Substitutions in a nanobody against a Ruminococcus relaxase-like protein

Target, a relaxase/mobilization nuclease-like protein from Ruminococcus (possibly a single domain of it): MATVTAISTKGGGGGKKSLDYICRDAKTENKKFVTALNCSLPTAYQEFKNTREMYGKTDGVHYYHFVQSHPSGYKIEPALAHKIAVEFAERAFPGHEVVVATHIDADHIHSHFILNAVNAETGLKYHSNKFTLHDLR

Starting binder, a 118-residue nanobody: QVQLQESGGGLVQAGGSLRLSCAASGYVSSILRTGWYRQAPGKEREFVAAINRGGTTNYADSVKGRFTISRDNAKNTVYLQMNSLKPEDTAVYYCAALVSTEPITLYWGQGTQVTVSS

Modelled complex:
Amino acid sequence: MATVTAISTKGGGGGKKSLDYICRDAKTENKKFVTALNCSLPTAYQEFKNTREMYGKTDGVHYYHFVQSHPSGYKIEPALAHKIAVEFAERAFPGHEVVVATHIDADHIHSHFILNAVNAETGLKYHSNKFTLHDLR
Amino acid sequence: QVQLQESGGGLVQAGGSLRLSCAASGYVSSILRTGWYRQAPGKEREFVAAINRGGTTNYADSVKGRFTISRDNAKNTVYLQMNSLKPEDTAVYYCAALVSTEPITLYWGQGTQVTVSS
């Protein structure tokens, strides 16, 4: 029974600090639980920026941040939680550059998603939809 | 599925010019953009320039006005013309192509050394 919630990106700029935070070695077993979709992890921030700039969509929201949480009384293996998160992102954000990071240092396992607001294949902006996020779980 | 081969690196005096080439093979029709990155010893790999399918270009601030990216579609080759070279431009230069695969994938070349002497 996982839940997906949005986190404010206000004051986050282009998302570099958010990307750095979710990928910290201490939170992800030395990046064992970090996966980049539609981009390369070492250059993800620059690829996000290039996609927005080269499609000419640099105004408004630059990135979205979601968290998938599992109940604290529910013991899920970290590798399974990360696999679930990656599969969710593949269905929810096709063509968007996304970094998925599963954090194992809290009372419950949770997975972060940082996705570029502009689709790398189409150049279209992401539209958050309650039906899409809730029904994909 | 896409292979990238860089060429044109070498040793050049400050103020000189070099032209790098990145020849692409394989599923080249699926390339969304091609770009150049560079990595100096002890530093992180950094963006230099990119060109997308429609011909739109983007440059890092440090190279604007000195470097020009262009494309020859008949040869599936992207060029980086580097003018007014400085010692700080010394690095291994990597070609990278973002390819519309499932999933979208960033492919890298093996790199070519550029050395700018004072």

The site comprised a helical stretch of the target, including Asn50, Thr51, Glu53 and Met54, and loop residues such as Asn38 and Glu121. At the start, binder CDR2 lay against the helix, CDR3 reached the loops, and CDR1 and several framework residues also made contact. All structures and outcomes here were computed, and none was tested by experiment. Residues were numbered sequentially along each chain, without an antibody numbering scheme. A script chose the substitutions, always in the binder, and each design was built on the running best and compared with it.

Design 1. With p.Asn58Val and p.Ser100Tyr, the design ranked far worse. Binder Asn58, in CDR2, had hydrogen-bonded to target Asn50 and Glu53 and rested against Met54, while binder Ser100, in CDR3, had hydrogen-bonded to target Glu121. The variant could not be placed reliably. Valine has no polar side-chain group and tyrosine is much longer than serine, so either may have removed an anchor.

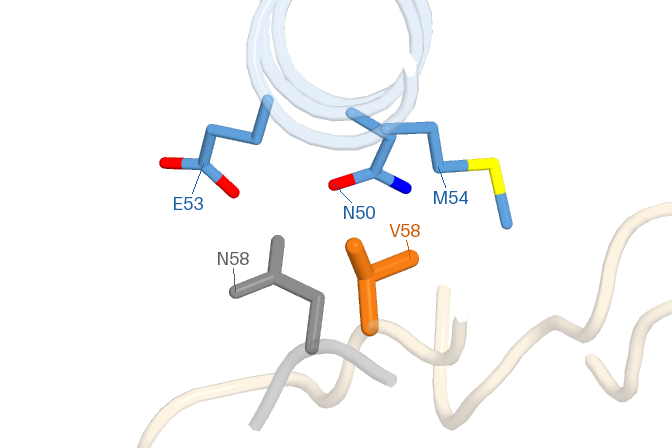
Binder p.Asn58Val beside target Asn50, Glu53 and Met54, with the old side chain gray, the new one orange and target residues blue. These views use one predicted model apiece and draw its polar contacts as dashes; the text counts only contacts that most of the models share.

Design 2. The pair p.Asn58Tyr and p.Thr105Arg was far less likely to bind, by the model. No dependable pose emerged. An aromatic ring may have been unable to replace binder Asn58's bonds to the target helix in this arrangement. Binder Thr105, in CDR3, had made no lasting contact.

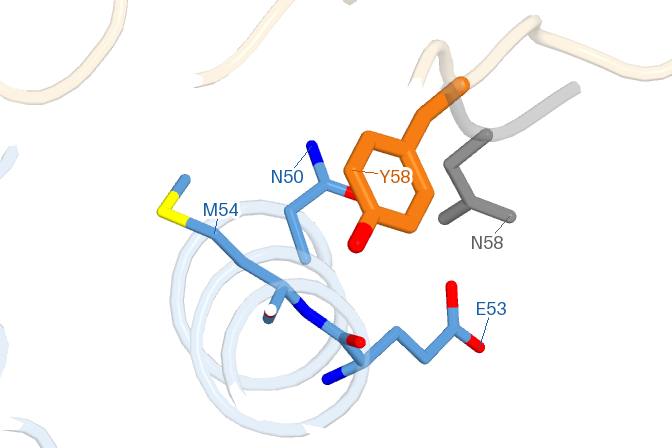
Binder p.Asn58Tyr with target Asn50, Glu53 and Met54.

Design 3. Combining p.Asn58Tyr with p.Pro103Ser was expected to hurt badly. Binder Asn58's hydrogen bonds were again given up, along with a CDR3 proline that had only grazed target Asn38. The placement was uncertain. Proline restricts the backbone, so serine may also have loosened the loop.

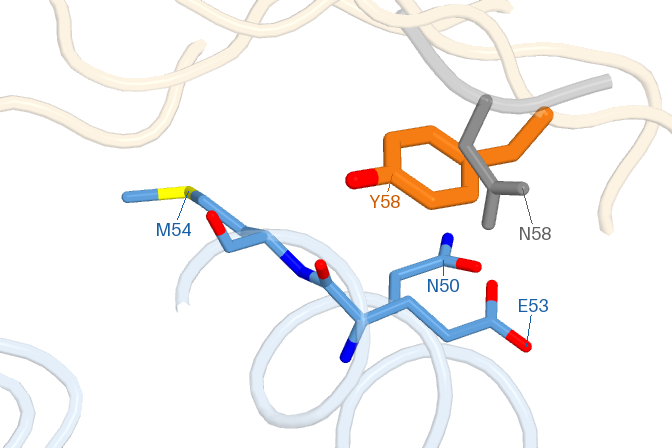
Binder p.Asn58Tyr shown against target Asn50, Glu53 and Met54.

Design 4. Together, p.Pro103Ser and p.Thr105Arg ranked much worse. The model found no convincing pose, although binder Asn58 was intact and neither replaced residue had made much contact. The contacts did not explain this result, and the starting nanobody remained the running best.

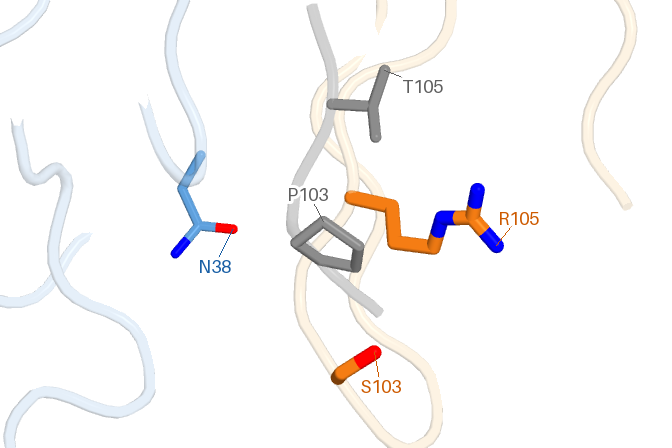
Binder p.Thr105Arg and p.Pro103Ser near target Asn38.

Design 5. The CDR1 substitutions p.Val28Thr and p.Arg33Ala ranked better. Binder position 28 had no stable contact before or after. Binder Arg33 had formed salt bridges with target Glu47 and Glu97, and hydrogen bonds to Thr51 and the Glu47 backbone. Ala33 instead lay against target Met54, and the nanobody took a different pose. Binder Asn58 now bonded to the backbone of target Met54 and touched Gly56, while binder Asn52 and Leu98 met target Tyr55. Removing the long, charged arginine may have allowed a closer fit around these hydrophobic residues, though the two substitutions were not tested separately. Both were carried forward in the new running best.

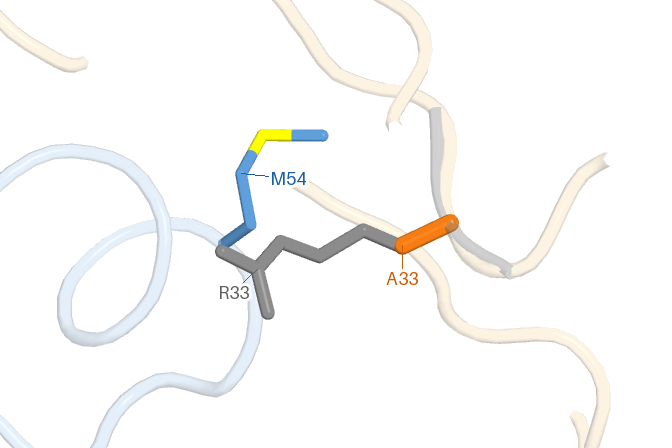
Binder p.Arg33Ala beside target Met54, with the old binder overlaid on the new pose.

Design 6. Adding p.Thr34Phe and p.Ile104Ser was expected to hurt. Binder position 34, in CDR1, only brushed target Met54 with either side chain. In CDR3, Ile104 had rested on target Asn38 and Ala120, whereas Ser104 hydrogen-bonded to target Glu47 and Asn50. Binder Ala50 also gained contact with target Tyr55. The new bonds may have been poor compensation for losing a nonpolar side chain against the target loops.

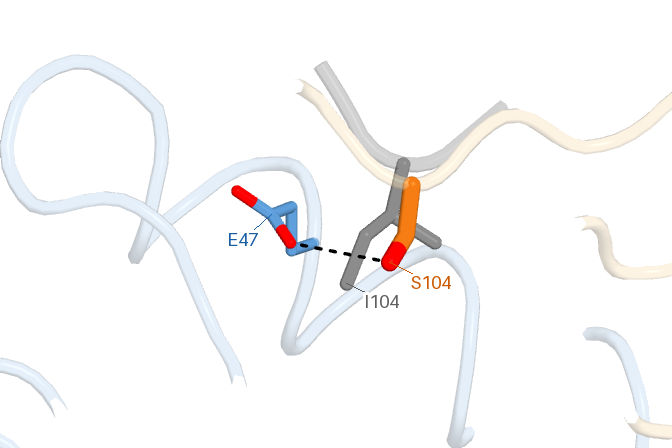
Binder p.Ile104Ser beside target Glu47, with the old binder overlaid on the new pose.

Design 7. By the model, p.Ala50Ile with p.Ile104His was much less likely to bind. Binder Ile50, in CDR2, kept alanine's contact with target Met54 and added Tyr55. Binder His104 hydrogen-bonded to target Glu47, Glu97 and the Asn38 backbone, but left Ala120. Elsewhere, binder Leu32 met target Ala120 and binder Tyr37 bonded to the backbone of target Met54. As in design 6, a polar residue at 104 engaged target Glu47 and the design lost ground despite new bonds. Burying polar groups costs them their contact with water, which may have contributed, as may the extra bulk at binder position 50.

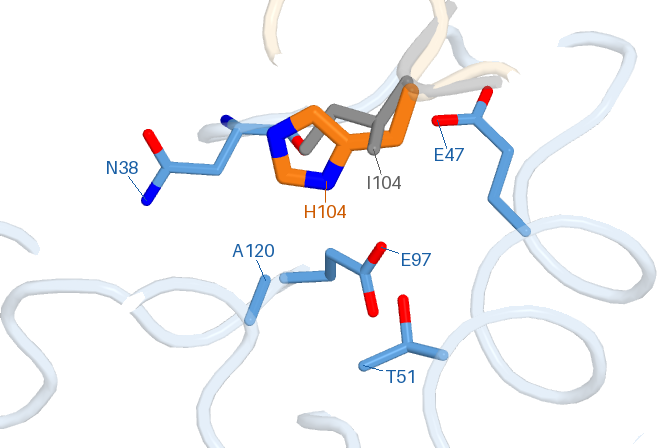
Binder p.Ile104His among target Asn38, Glu47, Thr51, Glu97 and Ala120, with the two binders superposed.

Design 8. The design carrying p.Ala33Val and p.Leu98Pro ranked far worse. Binder Ala33 had contacted target Met54, and Leu98, in CDR3, had contacted target Tyr55. No trustworthy pose remained. Proline could have distorted the base of CDR3 and lacked leucine's reach, while branched valine may have crowded the helix.

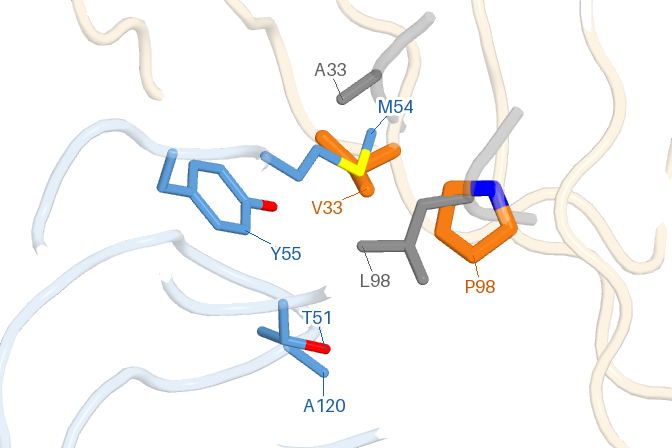
Binder p.Leu98Pro and p.Ala33Val with target Thr51, Met54, Tyr55 and Ala120.

Design 9. Introducing p.Leu32Arg and p.Leu98Phe was expected to hurt severely. Binder Leu32, in CDR1, had lightly touched target Tyr55, Ala120 and Glu121. Arginine might in principle have paired with that glutamate, but the variant had no reliable placement. Phenylalanine kept binder position 98 hydrophobic, so if that substitution was responsible, leucine's size and shape probably mattered too.

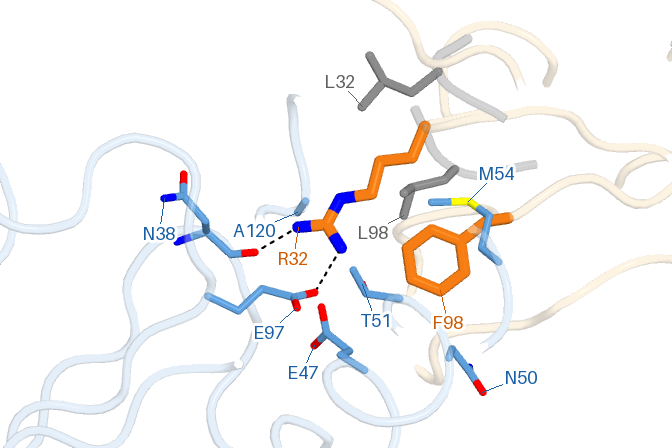
Binder p.Leu98Phe and p.Leu32Arg near target residues including Asn38, Glu47, Met54 and Ala120.

Design 10. A much worse ranking followed p.Gly35Tyr and p.Pro103Ile. Binder Gly35, at the end of CDR1, had just reached target Met54, and binder Pro103 had lain on target Asn38 and Cys39. The model could not settle on a pose. A ring in place of glycine may have filled space needed by the helix, and isoleucine lacked proline's backbone constraint.

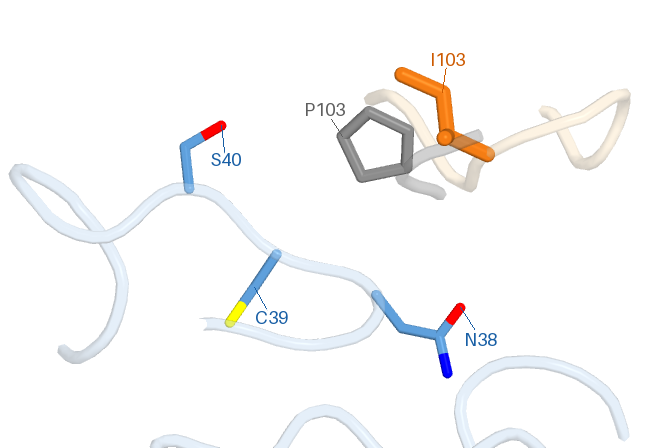
Binder p.Pro103Ile by target Asn38, Cys39 and Ser40, with the variant overlaid on the earlier pose.

Design 11. On the running best, p.Asn58Tyr and p.Thr105Arg made binding more likely, by the model. Binder Asn58 had bonded to the backbone of target Met54. Tyr58 bonded to the backbone of target Tyr55 instead, and lay against both Tyr55 and Gly56. Binder Arg105 only skimmed target Cys39 and Ser40. Binder Tyr37 gained packing and a hydrogen bond at target Asn50, and binder Ile104 gained a backbone hydrogen bond to target Asn38. The same pair had ranked far worse in design 2, so its effect depended on the CDR1 substitutions made since. The altered pose had plausibly put position 58 where a flat ring with a hydroxyl could fit, although a contribution from Arg105 could not be excluded. Both substitutions joined the running best.

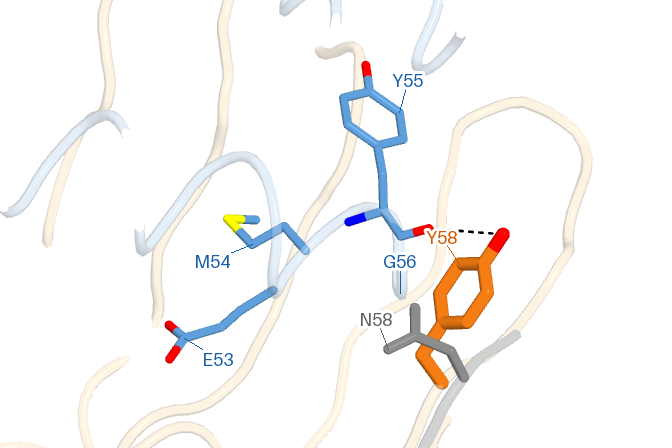
Binder p.Asn58Tyr with target Glu53, Met54, Tyr55 and Gly56.

Design 12. With p.Asn52Asp and p.Leu98Phe, the design ranked much worse. Both original binder residues had rested on target Tyr55, and the nanobody now moved to another patch. Binder Asp52, in CDR2, formed a salt bridge with target Lys83 but sat near the like-charged Glu87. Binder Phe98 met target Ile76 and Ile84. Added charge and bulk beside target Tyr55 may have made the former site less favorable.

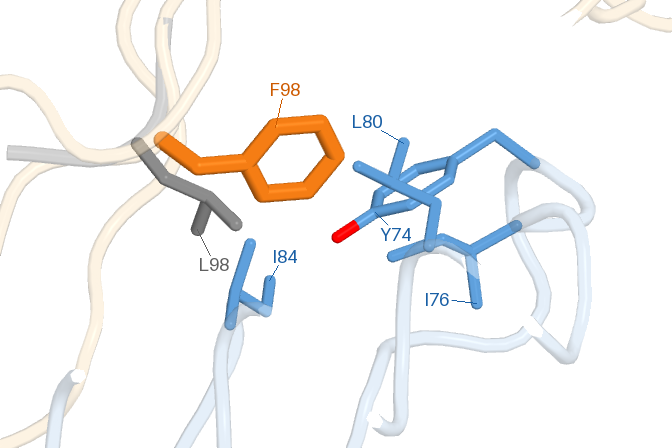
Binder p.Leu98Phe among target Tyr74, Ile76, Leu80 and Ile84, with the old binder overlaid on the new pose.

Design 13. The substitutions p.Gly35Ile and p.Leu98Gln were expected to do considerable harm. No credible pose was obtained. Isoleucine added bulk where binder Gly35 had approached target Met54, and glutamine offered target Tyr55 a polar amide in place of leucine's hydrocarbon. Either could have spoiled the fit.

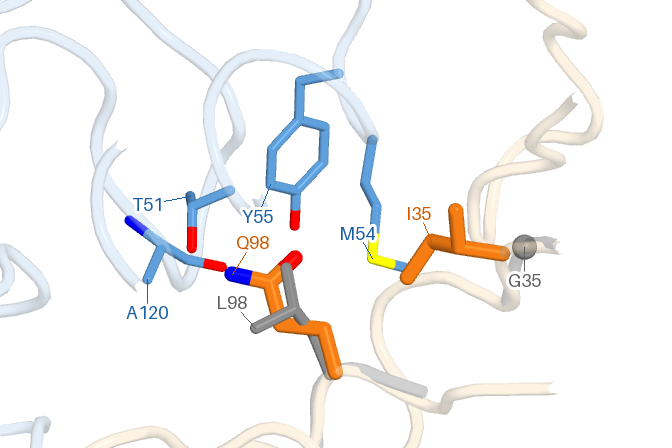
Binder p.Leu98Gln and p.Gly35Ile with target Thr51, Met54, Tyr55 and Ala120, the variant overlaid on the earlier pose.

Design 14. Pairing p.Leu32Tyr with p.Pro103Leu left the design far less likely to bind, by the model. Binder Leu32 had sat against target Glu121, but Tyr32 only grazed Tyr55, Ala120 and Glu121. Likewise, binder Leu103 kept only a trace of proline's contact with target Asn38. Binder Ala33 and Phe47 gained contact with target Met54. The larger side chains apparently fitted the target loops less snugly.

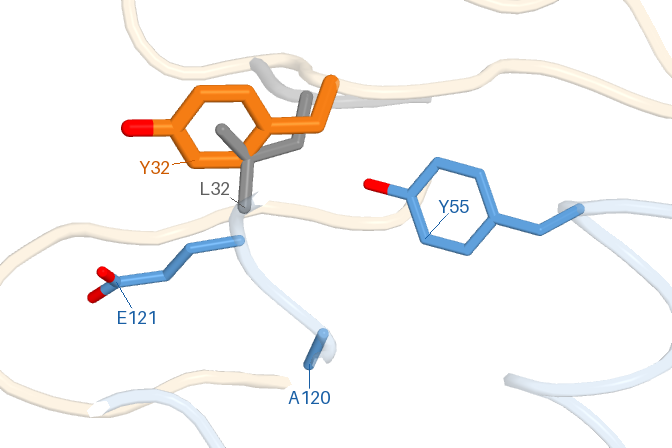
Binder p.Leu32Tyr beside target Tyr55, Ala120 and Glu121.

Design 15. The combination of p.Gly35Trp and p.Leu98Glu ranked far worse. Its pose was unresolved. Tryptophan may have obstructed the approach of target Met54, and glutamate would have placed a charge where binder Leu98 had met the ring of target Tyr55.

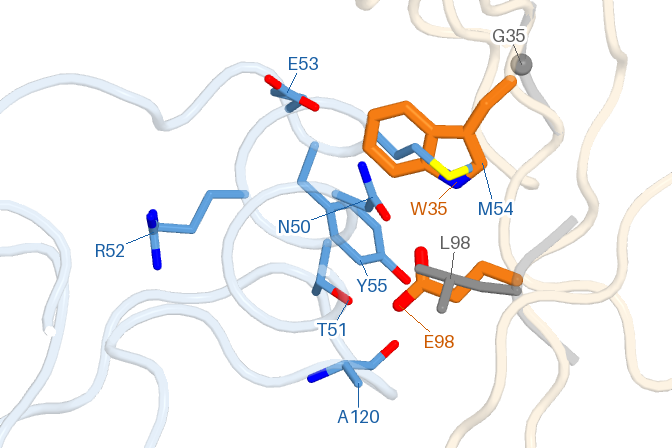
Binder p.Leu98Glu and p.Gly35Trp near target Asn50 through Tyr55 and Ala120, the variant overlaid on the earlier pose.

Design 16. For p.Gly35Thr with p.Asn52Tyr, the model made binding much less likely. The variant could not be positioned with any certainty. Even a modest side chain at binder position 35 may have crowded target Met54, or a ring at 52 may have been too large for asparagine's place beside target Tyr55.

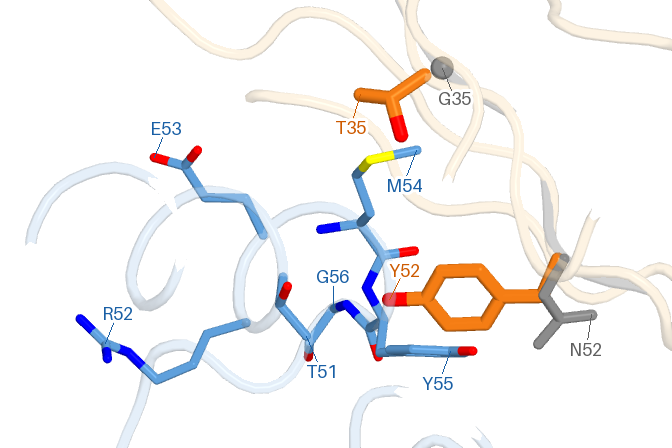
Binder p.Asn52Tyr and p.Gly35Thr along target Thr51 through Gly56, the variant overlaid on the earlier pose.

Design 17. The substitutions p.Tyr58Asp and p.Leu98Pro were expected to hurt greatly. Binder Tyr58 and Leu98 had both packed against target Tyr55, and Tyr58 had also bonded to its backbone. No reliable pose survived their replacement, plausibly because neither short side chain could cover that tyrosine.

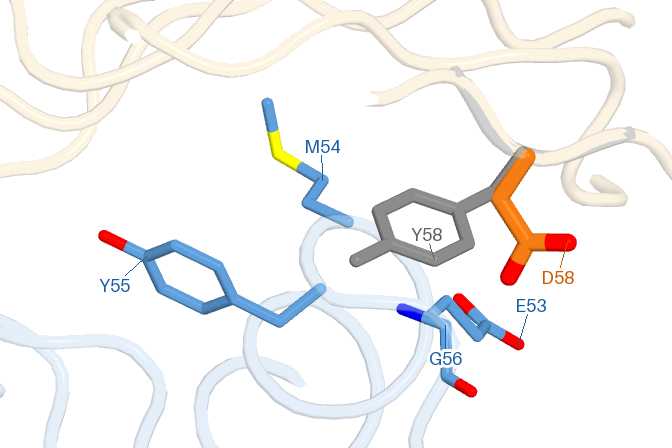
Binder p.Tyr58Asp with target Glu53, Met54, Tyr55 and Gly56, the variant overlaid on the earlier pose.

Design 11 was the best overall, carrying p.Val28Thr, p.Arg33Ala, p.Asn58Tyr and p.Thr105Arg. It ranked far better than the starting nanobody, and its interface was predicted with confidence.

Final sequence: QVQLQESGGGLVQAGGSLRLSCAASGYTSSILATGWYRQAPGKEREFVAAINRGGTTYYADSVKGRFTISRDNAKNTVYLQMNSLKPEDTAVYYCAALVSTEPIRLYWGQGTQVTVSS

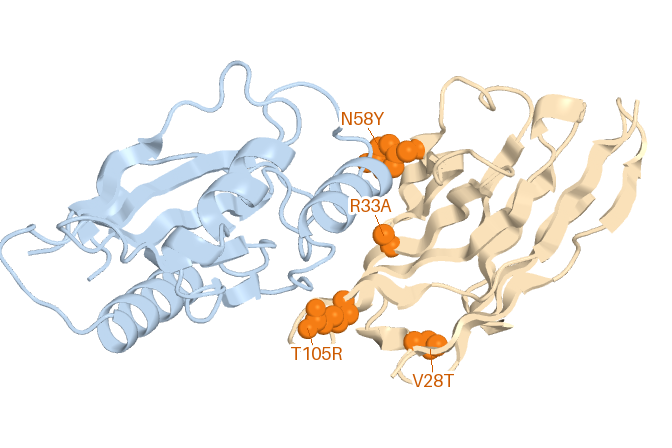
The whole final complex, with the target pale blue, the binder pale orange and side chains that differ from the start as orange spheres.

The predictions favored a binder that enclosed target Met54 and Tyr55. Around Tyr55 they favored binder Leu98, a compact, neutral Asn52, and Tyr58, whose ring and hydrogen bond were welcome only after the pose had shifted. Near Met54 they favored small binder residues: Ala33, Gly35 and Ala50. The binder's framework held the rest of the helix, with Tyr37 bonding to target Asn50 and Glu53 and Phe47 resting on Glu53, supported by CDR3 Leu106 on target Asn50. At the target loops, the preference was for nonpolar binder side chains: Pro103 on Asn38, Ile104 against Asn38, Gly95, Ala120 and Glu121, and Leu32 on Glu121.

The predictions disfavored designs with any tested side chain at binder position 35, any tested replacement of Leu98 or Pro103, a polar residue at 104, or added bulk or charge at 32 or 52. Since every substitution came with a partner, these preferences were inferred from recurring patterns. Throughout, a close, largely nonpolar fit appeared to matter more than extra salt bridges or hydrogen bonds to target Glu47 and Glu97.